# Reshaping a nanobody against a SprT-like domain-containing protein

The starting design is a nanobody (VHH) that meets its target, a SprT-like domain-containing protein, with all three CDR loops. All structures and binding effects described here are computed, not measured.

Target sequence: MNSPVETPYGAKVAFIRSRTAWATLFGEKPAEGVYGLCDWSGDTVCVGVFRGGLQTLCHECVHAALFILDGAGVDVTESNGEPLAYLTDFLFGKGRHALWATRACRPA

Starting nanobody: QVQLVESGGGLVQPRGSLRLSCAASGFNIAQGRVSWYRQAPGKEREMVSTIYAADGVTNYSDSVKGRFTISRDNAKNTVYLHMNSLKPEDTAVYYCNARYRGENPWGQGTQVTVSS

Structure prediction before any mutation:
């Protein structure tokens, strides 16, 4: 399990690929057919990506962003959804780095 | 003030059906992991079913798999346990439990009795 990532909203996000590590935190091992999960552990949102690679990571990052924005009192429909879009993008980048070999990409 | 209130218990004949409700207040139920547990007289409390946060992935104990269905209605902030093909062995007090941001509330329980 990688170290939690800080967010601009004060909440932290941890990225987890191990179903066993997930079970240690939450008391239950995800069933073998489960691709990903998103759940609170204290003030940290845990994003589990067990199958499905980057597509699963993307999916769960949306849930994590929604959890964090709701906790911060941000209405996700305001500003045409820009807080959700930016936080999801941020979390996806951090999750890819934390869980996969990361290429050091510079924005074009 | 995270709270859970169960309802829907009662007396039912074998092979009958019942729906339990777990209404949440003080948090968004879609952000919590919600489980049904049951406790028969003289026995330990046992997990029956869990619905996970966000995606609503479900899990069931072997004793209820195929007969019980857990579901969530986000608009009503409520989790349900649909119980079919009930057996006398299902007689217990059923408890709703949530895990949300370090909170671990339990409901007060609702009695389900399956008459022989």

Numbering runs sequentially along each chain, with no antibody scheme. In CDR1, Gln31 meets the target's helical Phe67 and Asp70, while Arg33 rests on its Phe26. In CDR2, Thr50 and Tyr52 hydrogen-bond to the target's Glu28, and Ala54 and Asp55 lie by its His63. In CDR3, Tyr100 and Arg101 lean on the target's Trp40, part of a strand.

Each trial alters the nanobody and is compared with the reference, the best design up to that point.

## CDR3 beside the target's Trp40

Is the Arg101Ser variant predicted to bind the target worse? No, about equally. Arginine touches the target's Trp40 and forms a salt bridge with its Asp43. Serine keeps the tryptophan contact and gives up the bridge, which suggests that this charge pair is dispensable. The starting design remains the reference.

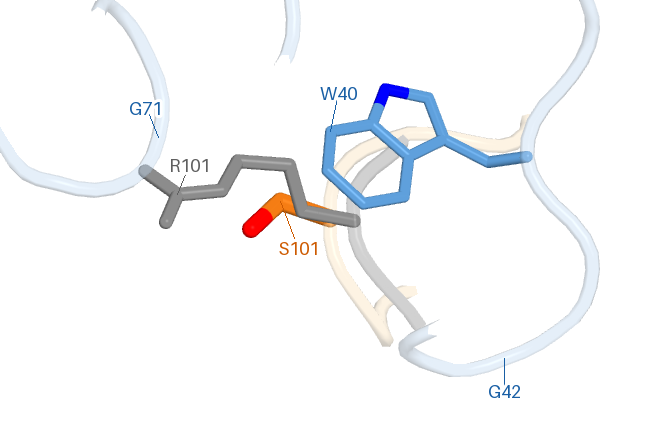
Arg101Ser near the target's Trp40, Gly42 and Gly71, with the old binder laid onto the new pose, the old side chain gray, the new one orange and target residues blue. Each close-up shows one of several predicted models, with close polar atoms joined by dashes; a bond that most other predictions lack is treated as absent in the text.

Does Tyr100Asp make a weaker predicted binder than the reference? Yes, it does. Tyrosine lies against the target's Trp40, whereas aspartate hardly reaches it. A short, charged side chain is probably a poor substitute for a ring beside this aromatic surface, and the tyrosine stays.

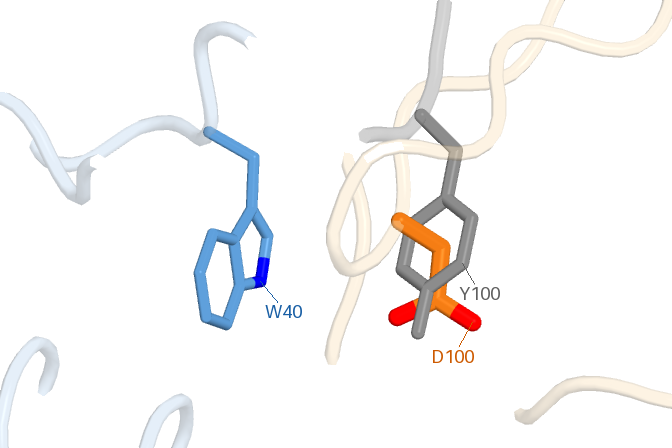
Tyr100Asp beside the target's Trp40.

We want predicted binding at least as good as the reference's: does Arg101Leu clear that bar? No, it falls short. Leucine touches the target's Trp40 and Gly71 but cannot pair with its Asp43. Serine loses that salt bridge without penalty, so the likelier problem is a branched, greasy group in a spot that suits polar ones.

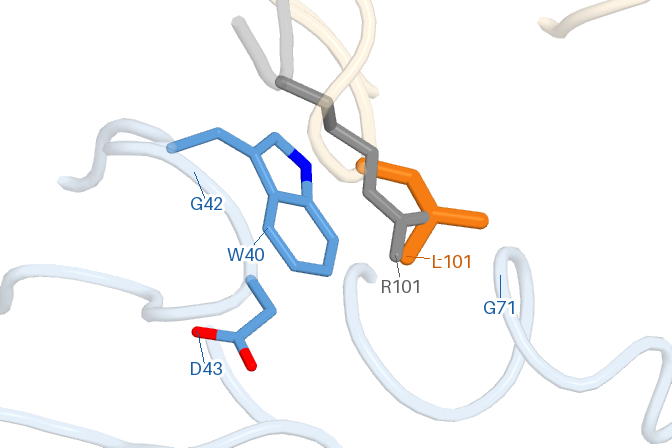
Arg101Leu with the target's Trp40, Gly42, Asp43 and Gly71.

## Around the target's Glu28 and helical face

Should we expect Thr50Arg to keep, gain or lose binding? It is likely to gain. This CDR2 threonine hydrogen-bonds to the target's Glu28, a loop residue, and arginine turns that contact into a salt bridge. Both its reach and its positive charge plausibly suit the glutamate. The variant becomes the reference.

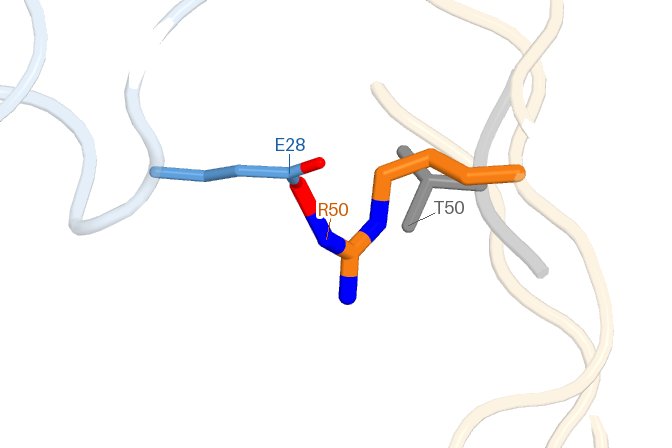
Thr50Arg beside the target's Glu28.

Will Ala54Met weaken predicted binding? Yes, by a wide margin. Alanine, in CDR2, sits against the target's His63 and Phe67, and methionine keeps those neighbors while extending to Leu66. More hydrophobic contact with a helix looks attractive, so the contacts do not explain the loss. The larger residue may fit badly in the loop as it stands, and the replacement is set aside.

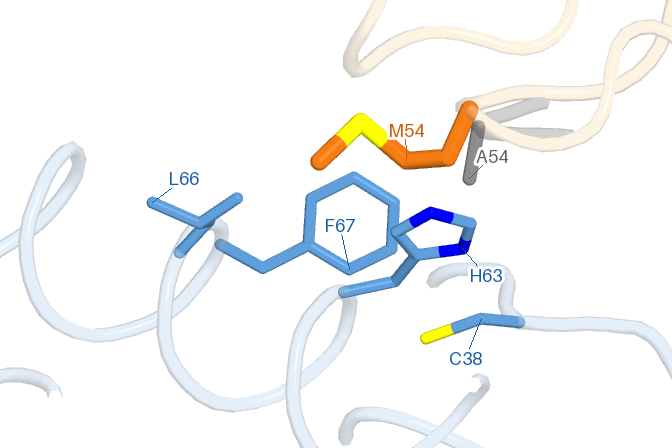
Ala54Met with the target's Cys38, His63, Leu66 and Phe67.

Is the nanobody a worse binder in the model after Arg101Tyr? Yes, much worse. In the current reference, arginine simply rests on the target's Trp40. Tyrosine touches both Trp40 and Gly71, as leucine does. Taken with the tolerated serine, this suggests that position 101 dislikes bulky, largely hydrophobic side chains, even when they add contact.

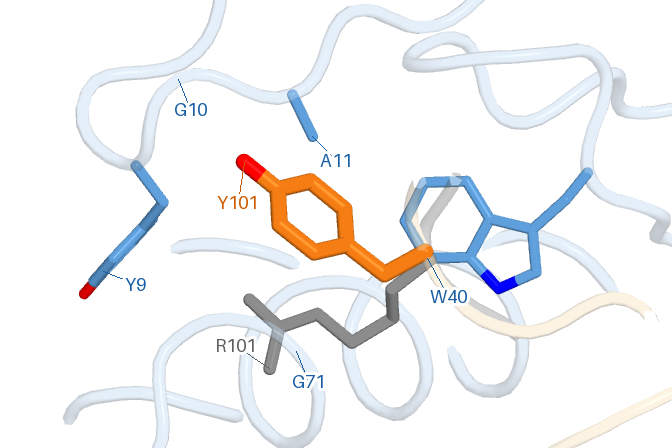
Arg101Tyr with the target's Tyr9, Gly10, Ala11, Trp40 and Gly71, the old binder laid onto the new pose.

Does Arg50Tyr meet the standard set by the reference? Yes, it is predicted to match it. The salt bridge to the target's Glu28 gives way to a ring lying against that residue, and the binder's Tyr52 gains a hydrogen bond to the target's Trp22. Charge therefore seems optional at position 50, where a long reach may matter more. With no clear gain, arginine stays.

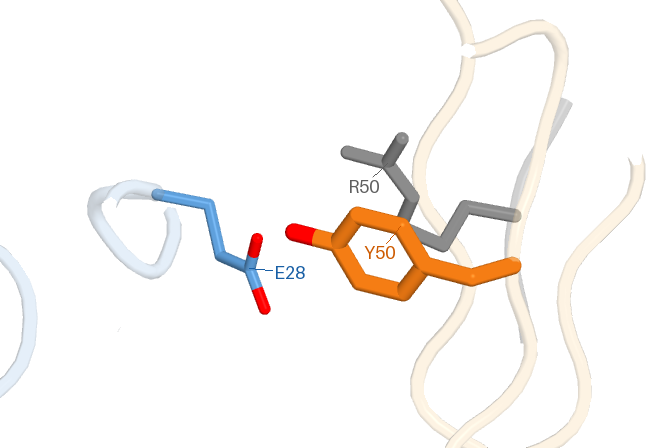
Arg50Tyr beside the target's Glu28.

## Along the target's central strand

What is expected of Arg99Asn: binding kept, gained or lost? A gain is likely. This CDR3 arginine rests on the target's Phe26, while asparagine only grazes Asp39 and Trp40. The binder's Arg33 now settles against the target's Phe26 and Asp39, and the backbone of its Gln31 hydrogen-bonds to Trp40. The benefit may be indirect, with a smaller residue leaving CDR1 room to seat itself. This becomes the reference.

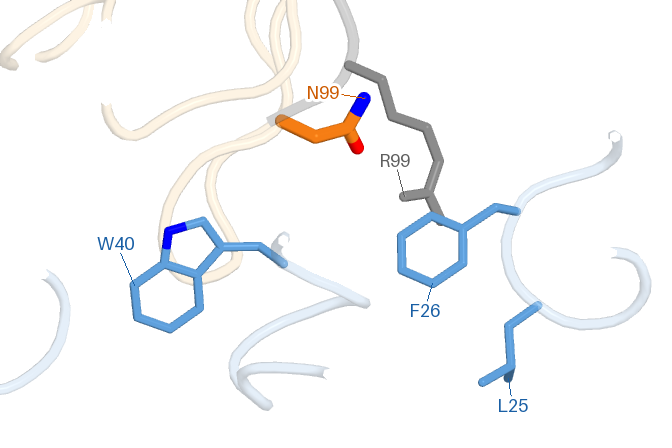
Arg99Asn with the target's Leu25, Phe26 and Trp40.

Is Tyr52Arg going to bind worse, according to the prediction? Yes, far worse. The CDR2 tyrosine spans the target's Trp22, Glu28, Leu37 and Asp39 and hydrogen-bonds to Glu28. Arginine retains only Leu37, and the neighboring Ala53 and Asp55 lose hydrogen bonds to the target. Despite the acids nearby, a positive charge apparently cannot replace a broad ring with a polar tip.

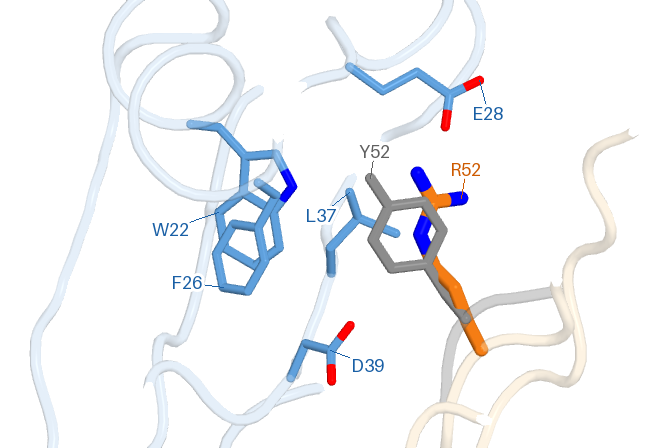
Tyr52Arg with the target's Trp22, Phe26, Glu28, Leu37 and Asp39.

Does Asp55Tyr leave a poorer predicted binder than the reference? Yes, a far poorer one. Aspartate hydrogen-bonds to the target's His59 and His63, although it sits close to the like-charged Glu60. With tyrosine, the model cannot place the nanobody reliably, so there are no new contacts to interpret. Losing the histidine bonds may be costly in this background, and the replacement is not adopted.

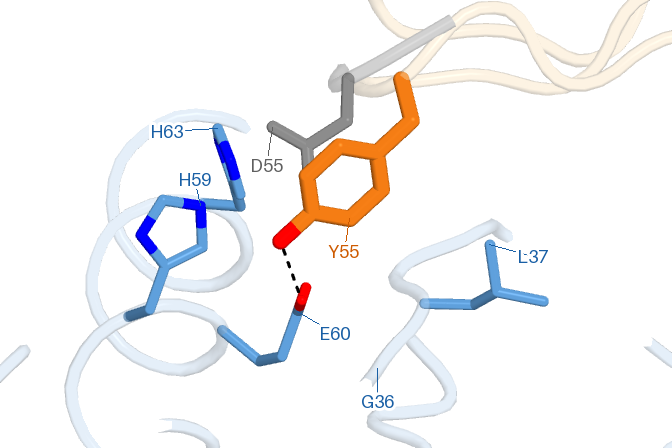
Asp55Tyr with the target's Gly36, Leu37, His59, Glu60 and His63.

## Between the strand and the helix

Can Gln31Met/Ala54Met/Asp55Tyr equal the reference in predicted binding? Yes, and it surpasses it, becoming the new reference. Met31 keeps glutamine's backbone hydrogen bond to the target's Trp40 and its contacts with Phe67 and Asp70, while adding Leu66. Met54 covers the target's His63 and Phe67, as alanine did. Tyr55 gives up the histidine hydrogen bonds, lies along the target's Leu37, Glu60 and His63, and hydrogen-bonds to Glu60 and the Cys38 backbone. An acid facing an acid has thus become a donor facing an acceptor.

Nearby, the binder's Arg50 trades its salt bridge for a hydrogen bond to the target's Phe26 backbone, and framework Met47 meets the target's Glu28. No single replacement can take the credit. Ala54Met and Asp55Tyr each fare very badly alone, so their effects appear to depend on the residues around them.

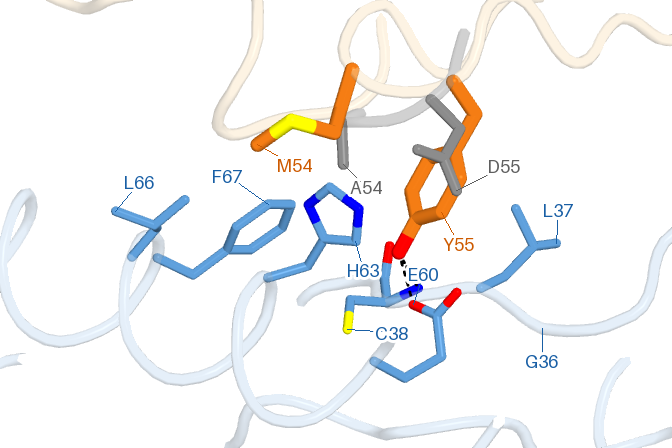
Asp55Tyr and Ala54Met with the target's Gly36, Leu37, Cys38, Glu60, His63, Leu66 and Phe67.

Is Tyr52Val/Met54Phe/Asn99Val expected to keep, gain or lose binding? It is likely to lose a great deal. Tyr52 hydrogen-bonds to the target's Trp22 and Asp39 and covers Leu37, whereas valine only skims Cys38 and Asp39. Phe54 adds the target's Leu66 to methionine's contacts. Val99 touches the target's Trp40 but lacks the hydrogen bonds that Asn99 now makes to Asp39 and the Trp40 backbone. Stripping polar partners from the strand is a plausible cause, though the blame cannot be divided among the replacements.

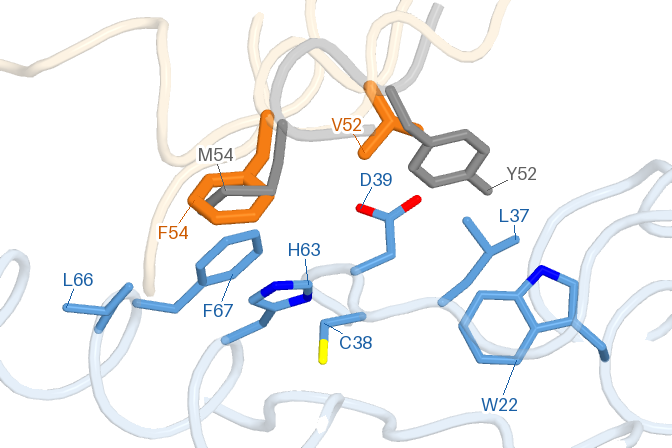
Tyr52Val and Met54Phe with the target's Trp22, Leu37, Cys38, Asp39, His63, Leu66 and Phe67.

## CDR3 and CDR1 near the target's Asp70 and Phe67

Would Tyr100Phe bind worse in the model? No, about equally. Tyrosine now hydrogen-bonds to the target's Asp70, while phenylalanine, lacking the hydroxyl, only brushes Trp40 and Gly42. That bond seems expendable. Given the earlier aspartate result, the position may prefer a ring or simply disfavor negative charge. The reference keeps tyrosine.

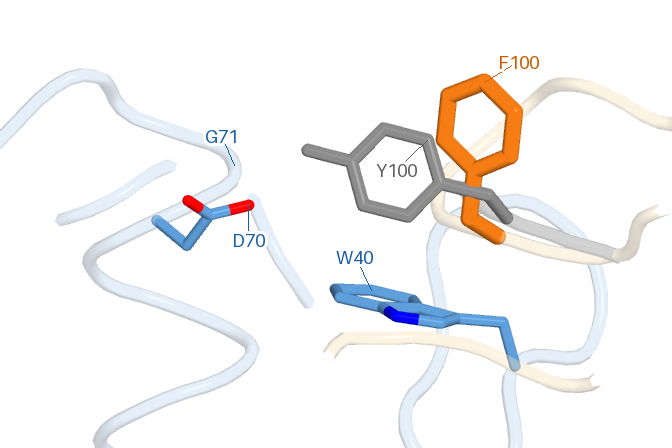
Tyr100Phe with the target's Trp40, Asp70 and Gly71.

Is predicted binding weaker after Gly32Thr? Yes, much weaker. This CDR1 glycine has only a glancing contact with the target's Phe67, and threonine finds no lasting partner. Farther away, the binder's Met47 and Arg50 shift their hold around the target's Glu28. Direct contacts explain little here, but glycine may allow a backbone shape or a close fit that a branched residue cannot.

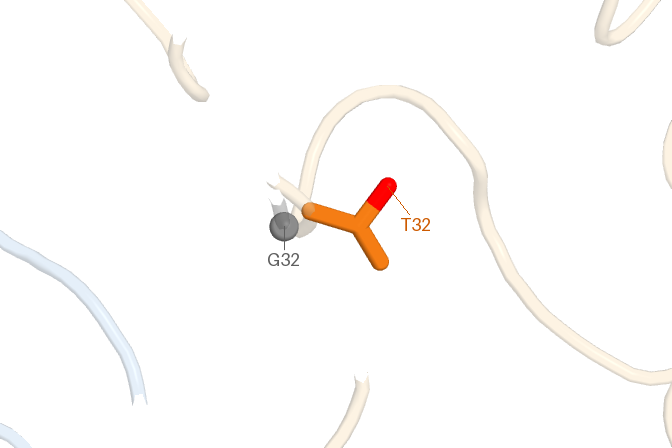
Gly32Thr, with no target residue close enough to be drawn.

## CDR2 by the target's Glu60

Does Tyr55Asn hold predicted binding at the reference's level? No, it falls short. Asparagine hydrogen-bonds to the target's Gly36 backbone, but loses the ring's contact with Leu37, Glu60 and His63 and its hydrogen bonds to Cys38 and Glu60. In this background, tyrosine seems to contribute by spanning strand and helix, which a small amide cannot do.

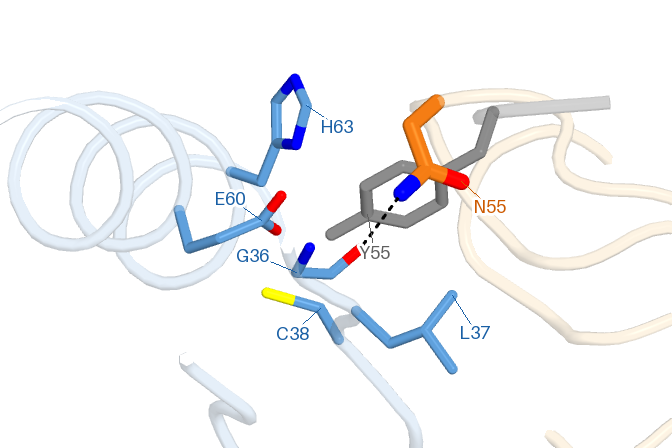
Tyr55Asn with the target's Gly36, Leu37, Cys38, Glu60 and His63.

## CDR1 across the target's surface

Would Ala30Lys be expected to keep, gain or lose binding? It is likely to keep it. Both side chains make only faint contact with the target's Phe67. The position probably lies at the rim of the interface, where a long, charged residue can point into solvent. Alanine stays.

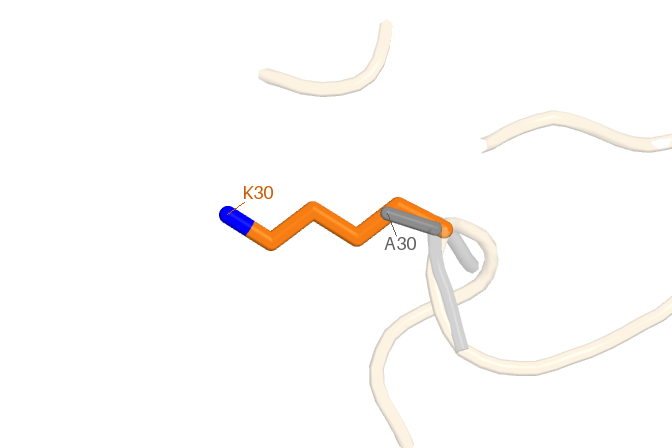
Ala30Lys, with no target residue near enough to be shown.

Is the Arg33Leu variant predicted to bind worse? Yes, far worse. Arginine lies against the target's Asp39 and forms a salt bridge with it. Leucine cannot make that pair, and the variant yields no dependable bound structure. This suggests that Arg33 is an anchor, though the roles of its charge and its length cannot be separated.

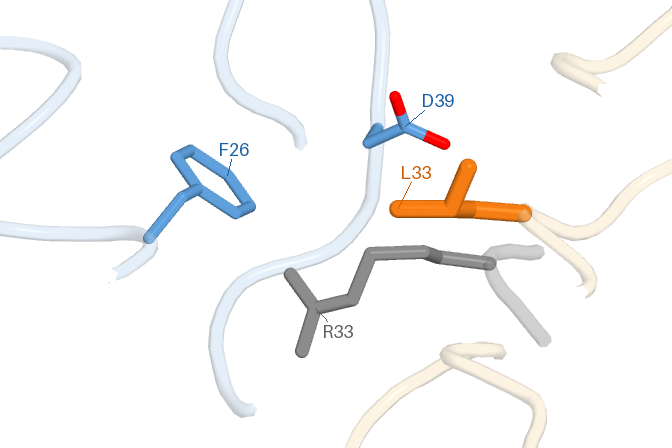
Arg33Leu with the target's Phe26 and Asp39.

Does Met31Phe give a worse modelled binder than the reference? No, it binds about the same. Phenylalanine preserves the backbone hydrogen bond to the target's Trp40 and covers the same Leu66, Phe67 and Asp70. This patch of helix appears to accept either a flexible or an aromatic hydrophobic group. Methionine is retained.

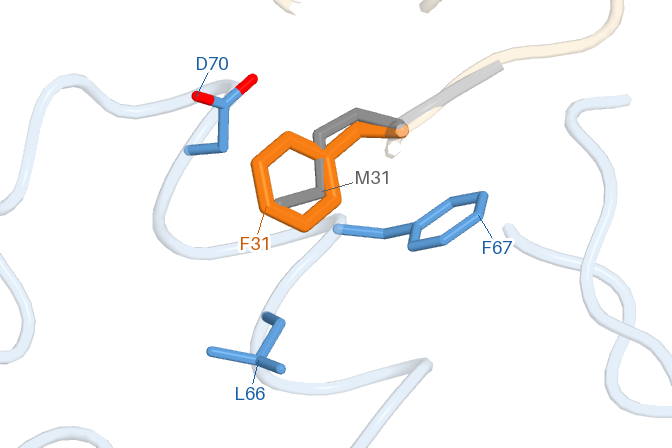
Met31Phe with the target's Leu66, Phe67 and Asp70.

## The interface as a whole

The best design carries Gln31Met/Thr50Arg/Ala54Met/Asp55Tyr/Arg99Asn. It is predicted to bind far better than the starting nanobody, and its interface is modelled with confidence.

Final nanobody: QVQLVESGGGLVQPRGSLRLSCAASGFNIAMGRVSWYRQAPGKEREMVSRIYAMYGVTNYSDSVKGRFTISRDNAKNTVYLHMNSLKPEDTAVYYCNANYRGENPWGQGTQVTVSS

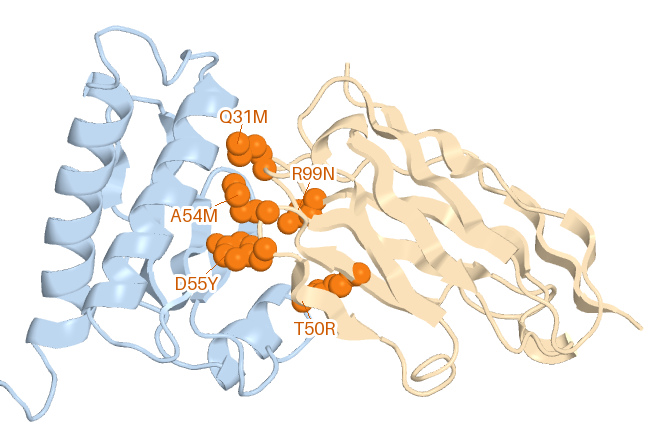
The whole final complex, with the target pale blue, the binder pale orange and the side chains that differ from the start as orange spheres.

The predictions favor a binder that gives the target's strand polar partners, especially at Asp39. The nanobody's Arg33 supplies a salt bridge, Tyr52 a broad ring with a hydrogen-bonding tip, and Asn99 a small amide. Toward the target's Glu28, position 50 does well with a long side chain, either arginine or tyrosine.

On the target's helix, the predictions favor methionine or phenylalanine at binder position 31, together with Met54 over His63 and Phe67 and Tyr55 reaching Glu60. These are best treated as a set, since introducing either Met54 or Tyr55 alone is sharply unfavorable.

There is more freedom at binder position 30, which accepts lysine, at 100, which accepts phenylalanine, and at 101, which accepts serine in the starting design. The predictions argue against replacing Gly32 with a branched residue, removing Arg33 or the Tyr52 ring, putting an acid at 100, or placing a bulky hydrophobic side chain at 101.